Designing a nanobody against polyhydroxyalkanoic acid synthase

How does a protein grip a surface that is greasy in one place and charged right beside it? Oily side chains gain from being hidden from water, while charged ones pay for burial unless they find a partner. That is the problem at this largely helical site on polyhydroxyalkanoic acid synthase from an unclassified Lysobacter. Every structure here is a computed model, and calculation rather than experiment decides whether a swap strengthens binding, weakens it or leaves it alone.

The target sequence, possibly a single domain of the enzyme, is: MSHIHLRHAHTFDDAKARAAIDEIAQKLADKLGVVTQWEGNALNFQRSGVQGKIIMHPGELEIDAKLGMLFSAMKSTVESELKRILKDKF

The starting nanobody, numbered sequentially along its chain, is: EVQLVESGGGLVQPGGSLRLSCAASGFTSYDSVMAWFRQAPGKEREGVSGIKTDNGKTYYADSVKGRFTISSDNAKNTVYLQMNSLRPEDTAVYYCARLGFVPLPDGGLSLRDYWGKGTLVTVSS

Here is the predicted structure of the unmutated complex.
Amino acid sequence: MSHIHLRHAHTFDDAKARAAIDEIAQKLADKLGVVTQWEGNALNFQRSGVQGKIIMHPGELEIDAKLGMLFSAMKSTVESELKRILKDKF
Amino acid sequence: EVQLVESGGGLVQPGGSLRLSCAASGFTSYDSVMAWFRQAPGKEREGVSGIKTDNGKTYYADSVKGRFTISSDNAKNTVYLQMNSLRPEDTAVYYCARLGFVPLPDGGLSLRDYWGKGTLVTVSS
């Protein structure tokens, strides 16, 4: 089992940040096959073998993801794609 | 197109052994895992074992460590699961799967999972 923990700084206000996370949610669904849902100020995302969230903070996002056994084998690729998706929107 | 065909299932007594095979066609050069999953009646499908296609590193669920061994024969594009010391709890349909990344036109990668149709393993007296 592995964890991915990222922080990504930004200058968006809450409304713009939330809109960008909605676009990220669509990309996560398309690229990683996850189902997403908002819970307060966090976007949850999950599929078999992946459980995570994107948490809104003032001026930054916190991303926390837990990887099951088989996705831990591809952790660096998953993390690299998460970073790419974040950079593209923020 | 990736195609996965499992074989080797059957009926075996507790304490016995079986060897499952998964013939694969189609390759990618991207990060991927060949894996075995199983689904018992009334239960969710669970990961059993996996092998990284680039470096051969192996992964096992705690419930099978020491009893099951995953291996590959790259010349035959085949992955094996040697199952020893079988228990009634190991009764399930066993699926071969490939979890891997494929390129997208936009330059990114997308995760794809490919599944075989499954092979039944029954462990019973």
């Amino acid at each position: 089992m592995s964890h991915i923990h990222l922080r990504h700084a930004h200058t968006f206000d809450d409304a713009k940040a939330r809109a960008a996370i909605d676009e990220i949610a669509q990309k996560l669904a398309d690229k990683l096959g996850v189902v997403t849902q908002w819970e307060g100020n966090a976007l949850n995302f999950q599929r078999s073998g992946v459980q995570g969230k994107i948490i809104m903070h003032p001026g930054e996002l916190e991303i926390d993801a837990k990887l099951g056994m088989l996705f831990s084998a591809m952790k660096s690729t998953v993390e690299s794609e998460l970073k790419r998706i974040l950079k593209d929107k923020f | 197109e990736v195609q996965l065909v499992e074989s080797g299932g059957g009926l075996v007594q507790p304490g016995g052994s079986l060897r499952l095979s998964c013939a694969a066609s189609g390759f990618t050069s991207y990060d991927s895992v060949m894996a075995w999953f199983r689904q018992a009646p009334g239960k969710e499908r669970e990961g059993v074992s996996g092998i990284k296609t680039d470096n051969g590193k192996t992964y096992y669920a705690d419930s099978v460590k020491g009893r099951f061994t995953i291996s590959s024969d790259n010349a035959k594009n085949t992955v094996y699961l040697q199952m020893n010391s079988l228990r009634p709890e190991d009764t399930a349909v066993y699926y071969c799967a490939r979890l891997g990344f494929v390129p997208l036109p936009d330059g990114g990668l997308s995760l794809r999972d490919y599944w075989g149709k499954g092979t039944l393993v029954t462990v019973s007296s």

The target offers a hydrophobic patch of L32, M69, L70, F71, A73, M74 and V78, along with polar T77 and charged K27, D30, K31, R47, E81 and R84. The nanobody meets it with its three binding loops, CDR1, CDR2 and CDR3, and with framework residue F37. Each variant is compared with the baseline, the best design so far, which at first is the starting nanobody.

What does L111→V in CDR3 do? Computed binding goes down. The binder's L111 rests on the target's L32 and F71 and makes a backbone-to-backbone hydrogen bond with its K31. Valine keeps all of this, though the binder's K52 loses its hydrogen bond to the backbone of the target's A73. A shorter side chain may fill the space less snugly.

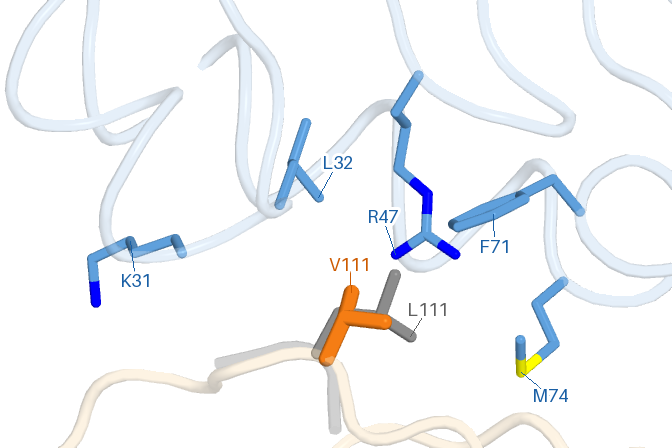
L111→V is shown near the target's K31, L32 and F71, with the old side chain gray, the new one orange and the target's residues blue. Each close-up shows one of several predicted models, with close polar atoms joined by dashes; a bond that most other predictions lack is treated as absent in the text.

How about L111→I, an isomer of the original residue? Computed binding drops sharply. The contacts at 111 persist, but the K52 bond goes again, and the binder's F101 leaves the target's L32. Isoleucine, like valine, branches next to the backbone, which may sit awkwardly in this loop.

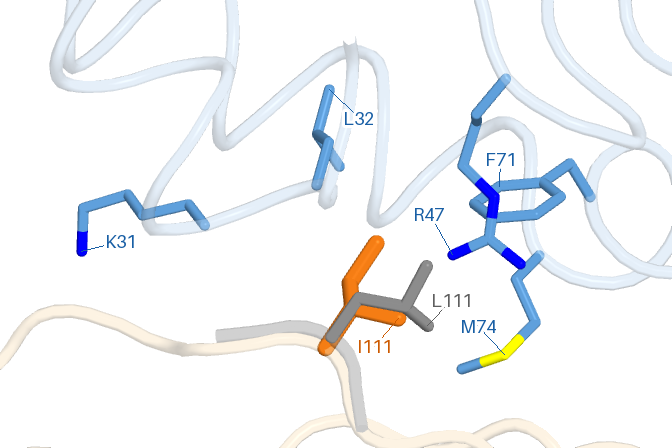
L111→I is shown with the target's K31, L32 and F71.

What follows from V33→S in CDR1, with D106→T and S110→F in CDR3? Computed binding falls steeply, and the model cannot place the nanobody with confidence. In the baseline, V33 lies against the target's M74 and D106 forms a salt bridge with its K31. Removing both a greasy contact and a charge could be costly, but the swaps cannot be judged separately.

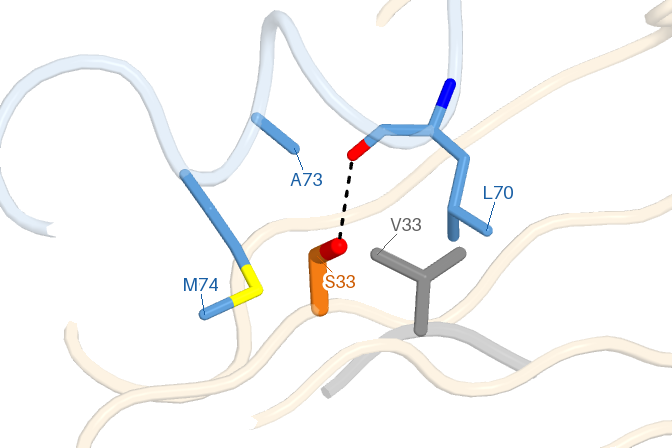
V33→S is shown beside the target's L70, A73 and M74.

Suppose we combine D31→S in CDR1 with D106→N and G108→S in CDR3? Computed binding declines. The binder's D31 touches the target's M74 and hydrogen-bonds to T77, whereas serine only grazes M74. Neutral N106 gives up the salt bridge with the target's K31, and position 108 stays peripheral. Either lost aspartate might contribute.

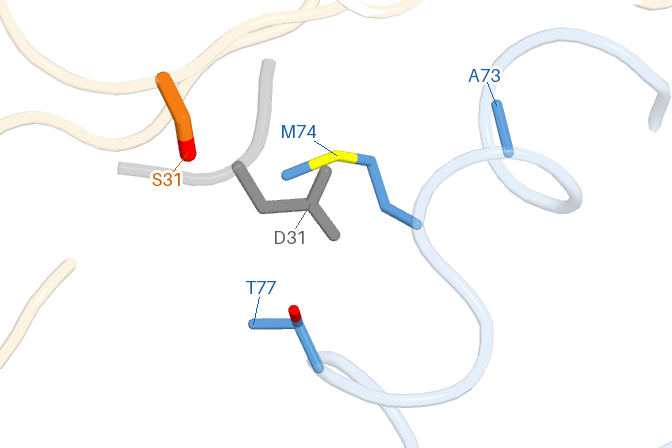
D31→S is shown near the target's A73, M74 and T77.

Where do the CDR3 swaps L99→E, F101→Y and L109→D lead? Computed binding goes far down, with no reliable docked arrangement. The baseline's L99 covers the target's L70, F101 nestles among L32, M74, T77 and V78, and L109 lies against E81. The variant probably brings polar groups onto the oily patch and an acid next to another acid.

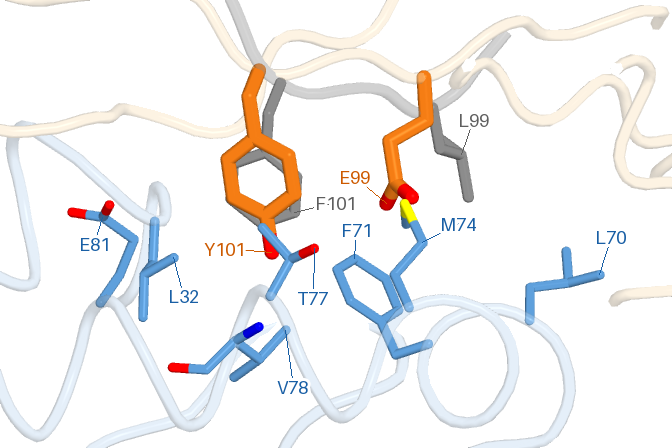
F101→Y and L99→E are laid onto the baseline's pose, near the target's L32, L70, M74 and V78.

What is the effect of S32→A in CDR1, with L109→P and S110→F in CDR3? Computed binding goes down. The binder's A32 remains marginal, and F110 gains contact with the target's D30 and K31. Proline, which has no backbone NH to donate, loses the hydrogen bond from position 109 to the target's E81, and the D106 salt bridge also disappears. These polar losses may outweigh the new packing.

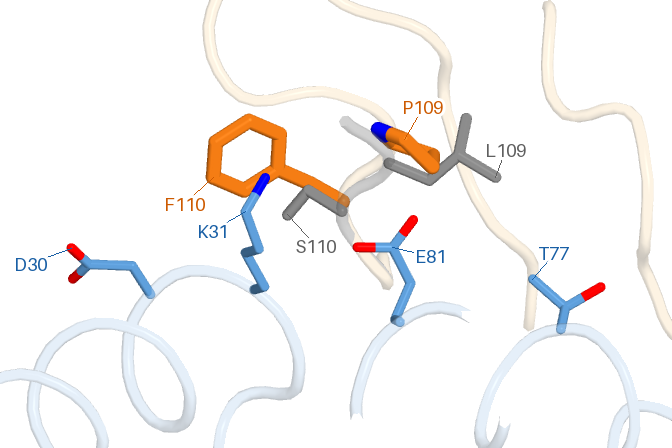
L109→P and S110→F are shown with the target's D30, K31 and E81.

What does lengthening an acid in CDR3, D113→E, bring? Computed binding goes up, and E113 joins the baseline. Both acids form a salt bridge with the target's R47, so the extra methylene may simply allow a more comfortable reach. Meanwhile the binder's L99 shifts from the target's L70 to F71, and L109 stops packing against E81, though its backbone bond remains.

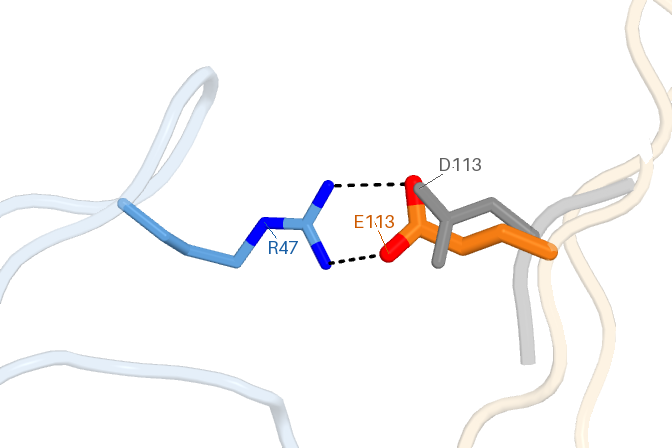
D113→E is shown with the target's R47.

How does this baseline respond to L104→T, L109→K and S110→A, all in CDR3? Computed binding rises, and all three are carried forward. Where L104 only brushes the target's K31, threonine hydrogen-bonds to it, and A110 now nestles against the same lysine. K109 keeps the backbone bond to the target's E81 and puts a positive charge near that acid. The loop seems better matched to these charged residues, though no single swap can claim the gain.

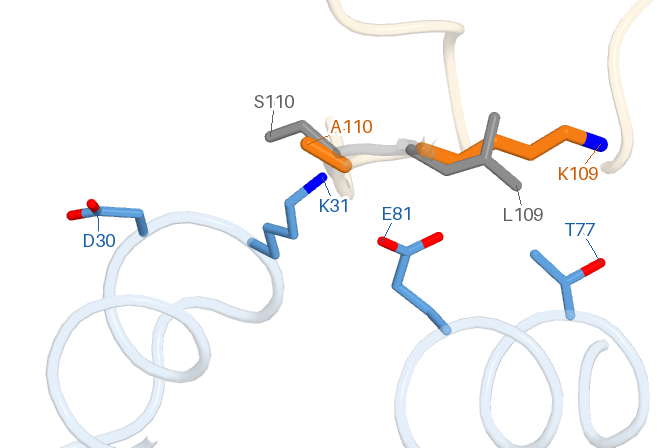
L109→K and S110→A are shown near the target's D30, K31 and E81.

What about a swap in each loop, A35→K, Y59→H and G107→D? Computed binding goes down sharply. The binder's K35 still touches the target's L70, but now sets a charge against a hydrophobic residue. In CDR2, Y59 spans the target's M69 and A73, while the smaller histidine reaches only M69. Either could hurt, and position 107 only skims the target's R84 before and after.

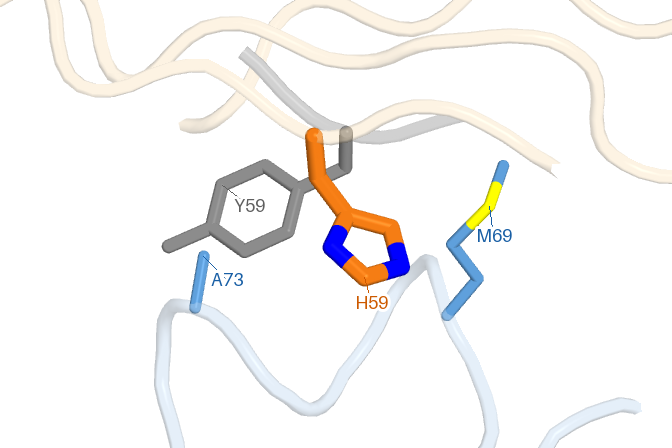
Y59→H is shown beside the target's M69 and A73.

What comes of D106→N, G108→D and L111→T? The result is a large fall in computed binding. In this baseline, D106 forms salt bridges with the target's K27, K31 and R84, and asparagine holds no lasting contact. D108 picks up a bridge to K31, but the hydrogen bonds from the binder's T104 and K109 vanish. T111 keeps leucine's contacts while adding polarity and a branch near the backbone. Moving the acid evidently does not offset the combined losses.

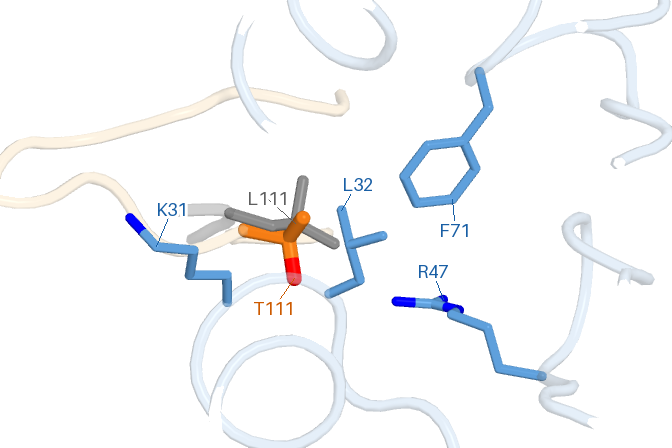
L111→T is shown with the target's K31, L32 and F71.

And K57→R in CDR2, with G100→V and L111→Y in CDR3? Computed binding goes up, making this the new baseline. Neither R57 nor V100 holds a lasting contact with the target. Y111 keeps the backbone bond to K31 and the packing on L32 and F71, and extends to R47 and M74. The binder's L99 now lies on the target's L70 and M74, and F101 gains F71, though D106 loses its salt bridge with R84. The broad ring is a plausible cause, but the other swaps could help shape the loops.

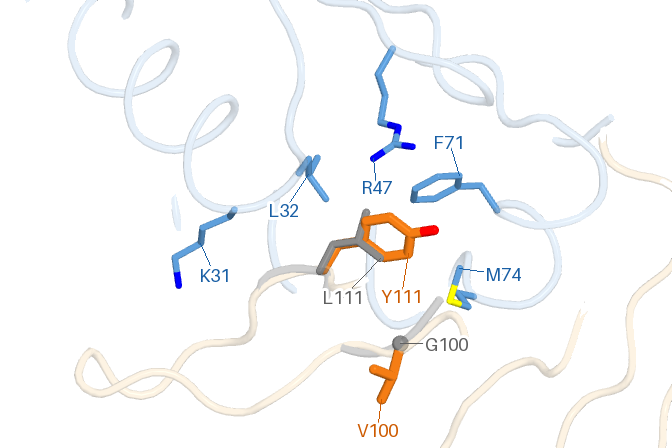
L111→Y and G100→V are shown near the target's L32, R47, F71 and M74.

What happens with Y59→F, G107→D and A110→T? Computed binding decreases. F59 still covers the target's M69 and A73, T110 still touches K31, and D107 stays at the fringe. The binder's F101 slips off the target's F71, but otherwise the contacts offer little explanation.

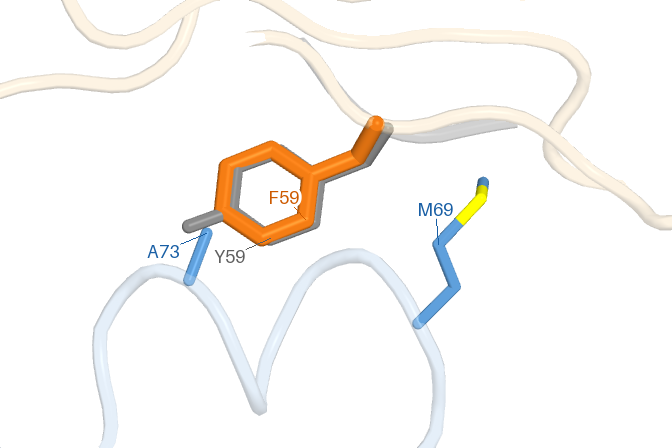
Y59→F is shown beside the target's M69 and A73.

With the target's R47 nearby, how does Y111→D fare? Computed binding plunges. Aspartate does form a salt bridge with R47, but it gives up M74 and places a charge against the target's L32 and F71. The new ion pair probably cannot repay the lost ring and the cost of shielding an acid from water.

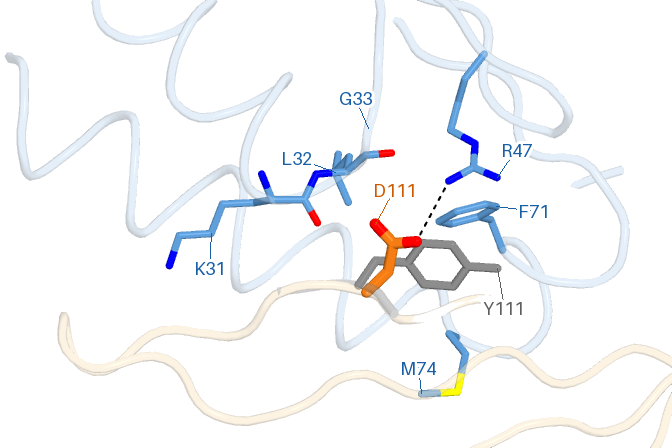
Y111→D is shown with the target's L32, R47, F71 and M74.

What does exchanging one base for another, K109→R, do? Computed binding holds about level, and the baseline keeps lysine. Both residues lie against the target's E81 and hydrogen-bond to it through their backbone, an interaction that needs no particular side-chain tip.

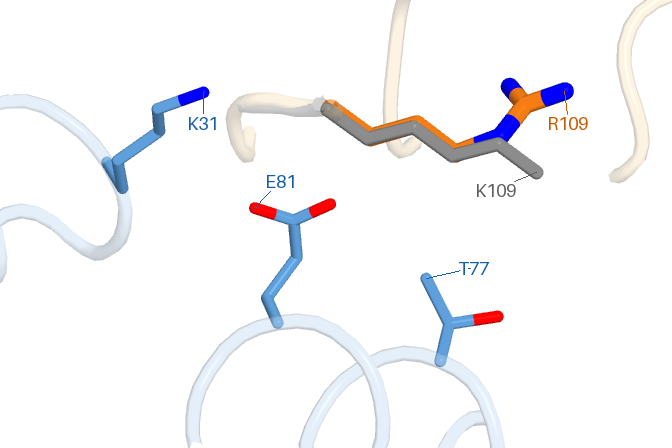
K109→R is shown near the target's K31, T77 and E81.

How does L99→I compare? Computed binding goes down steeply. Leucine touches the target's L70 and M74, while isoleucine keeps only L70. The binder's Y111 also loses M74, and K52 loses its bond to A73. Since the two isomers are about equally greasy, shape is the likely issue.

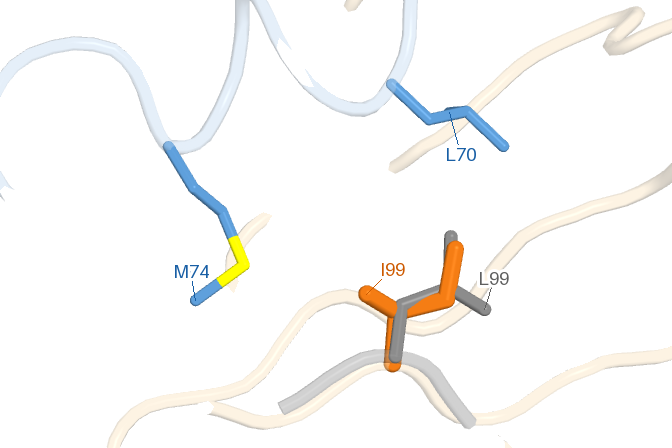
L99→I is shown with the target's L70 and M74.

What if L99→F, F101→Y and Y111→E come together? Computed binding drops a long way, and the model finds no trustworthy placement. All three baseline residues share the target's M74 and the patch around it. Extra bulk, a hydroxyl and a charge may each disturb that cluster, and their effects cannot be separated.

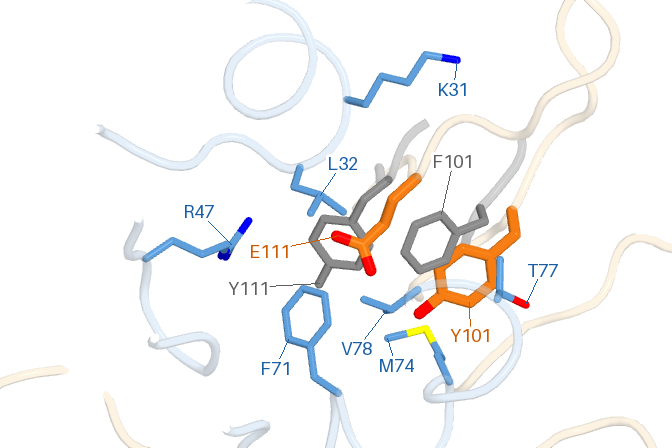
F101→Y and Y111→E are laid onto the baseline's pose, near the target's L32, R47, F71 and M74.

Where does Y111→M, a flexible hydrophobic replacement, land? Computed binding is much lower. Methionine retains the target's K31, L32 and F71 but misses R47 and M74. With the aspartate result, this suggests that the ring's breadth matters in this baseline and that greasiness alone is not enough.

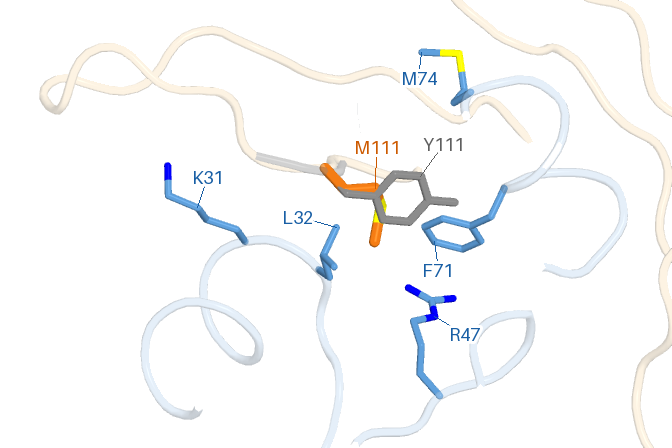
Y111→M is shown with the target's L32, R47, F71 and M74.

What about F101→L? Computed binding falls heavily. Phenylalanine touches the target's L32, F71, M74, T77 and V78, whereas leucine reaches only M74 and T77. This lone swap suggests that the ring is needed to span the patch.

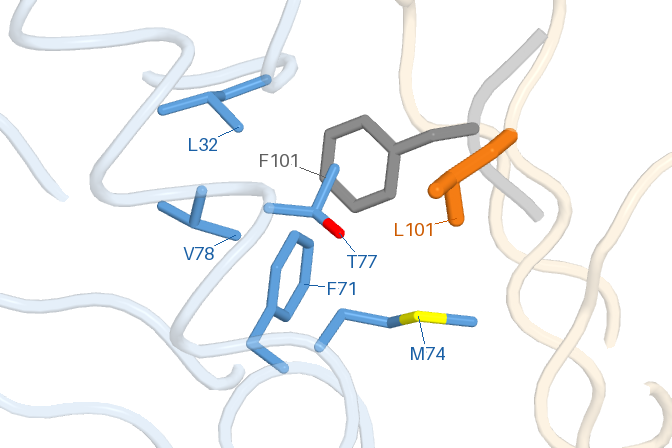
F101→L is shown among the target's L32, F71, M74, T77 and V78.

How do L99→G, F101→I and G108→A work out? Computed binding goes far down, leaving the nanobody's position uncertain. Glycine removes the side chain that covers the target's L70 and M74, and isoleucine removes the ring at 101. These losses probably matter more than the swap at peripheral 108.

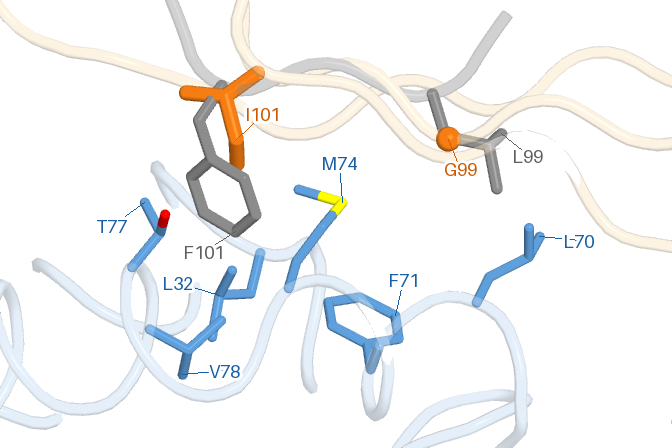
F101→I and L99→G are laid onto the baseline's pose, near the target's L32, L70, F71 and M74.

The best design overall therefore carries K57→R, G100→V, L104→T, L109→K, S110→A, L111→Y and D113→E. Its computed binding is far above that of the starting nanobody, and its interface is modelled with confidence.

Its sequence is: EVQLVESGGGLVQPGGSLRLSCAASGFTSYDSVMAWFRQAPGKEREGVSGIKTDNGRTYYADSVKGRFTISSDNAKNTVYLQMNSLRPEDTAVYYCARLVFVPTPDGGKAYREYWGKGTLVTVSS

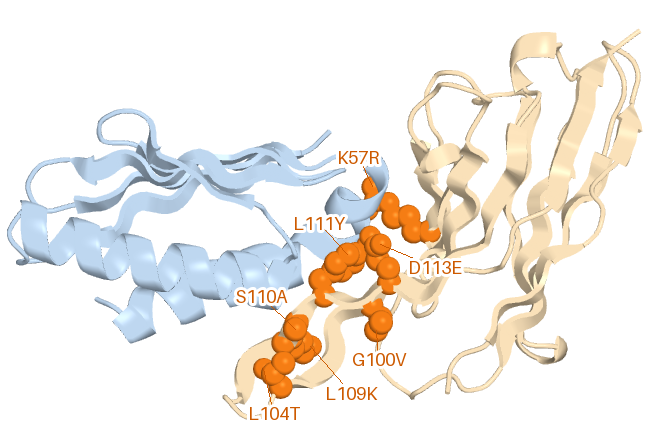
The final complex is shown with the target pale blue, the binder pale orange and the side chains that differ from the start as orange spheres.

So what does this target want from a binder? The predictions favor a closely fitted CDR3 cluster over its hydrophobic patch: leucine at 99 on L70 and M74, phenylalanine at 101 reaching from L32 to V78, and tyrosine at 111 spanning L32, F71, M74 and R47. Beside these, the binder's V33, A35, F37 and Y59 cover more of the patch, and K52 bonds to the backbone of the target's A73.

Among the charged residues, the predictions favor glutamate at 113 for the target's R47 and aspartate at 106 for its K27 and K31. They also favor, as a group, threonine at 104 and alanine at 110 beside K31, with lysine at 109, where arginine does about as well and the backbone bonds to E81. They disfavor charges on the oily patch, side chains that branch next to the backbone at 99 or 111, losing the ring at 101 or 111, and combinations that remove the acid at 106.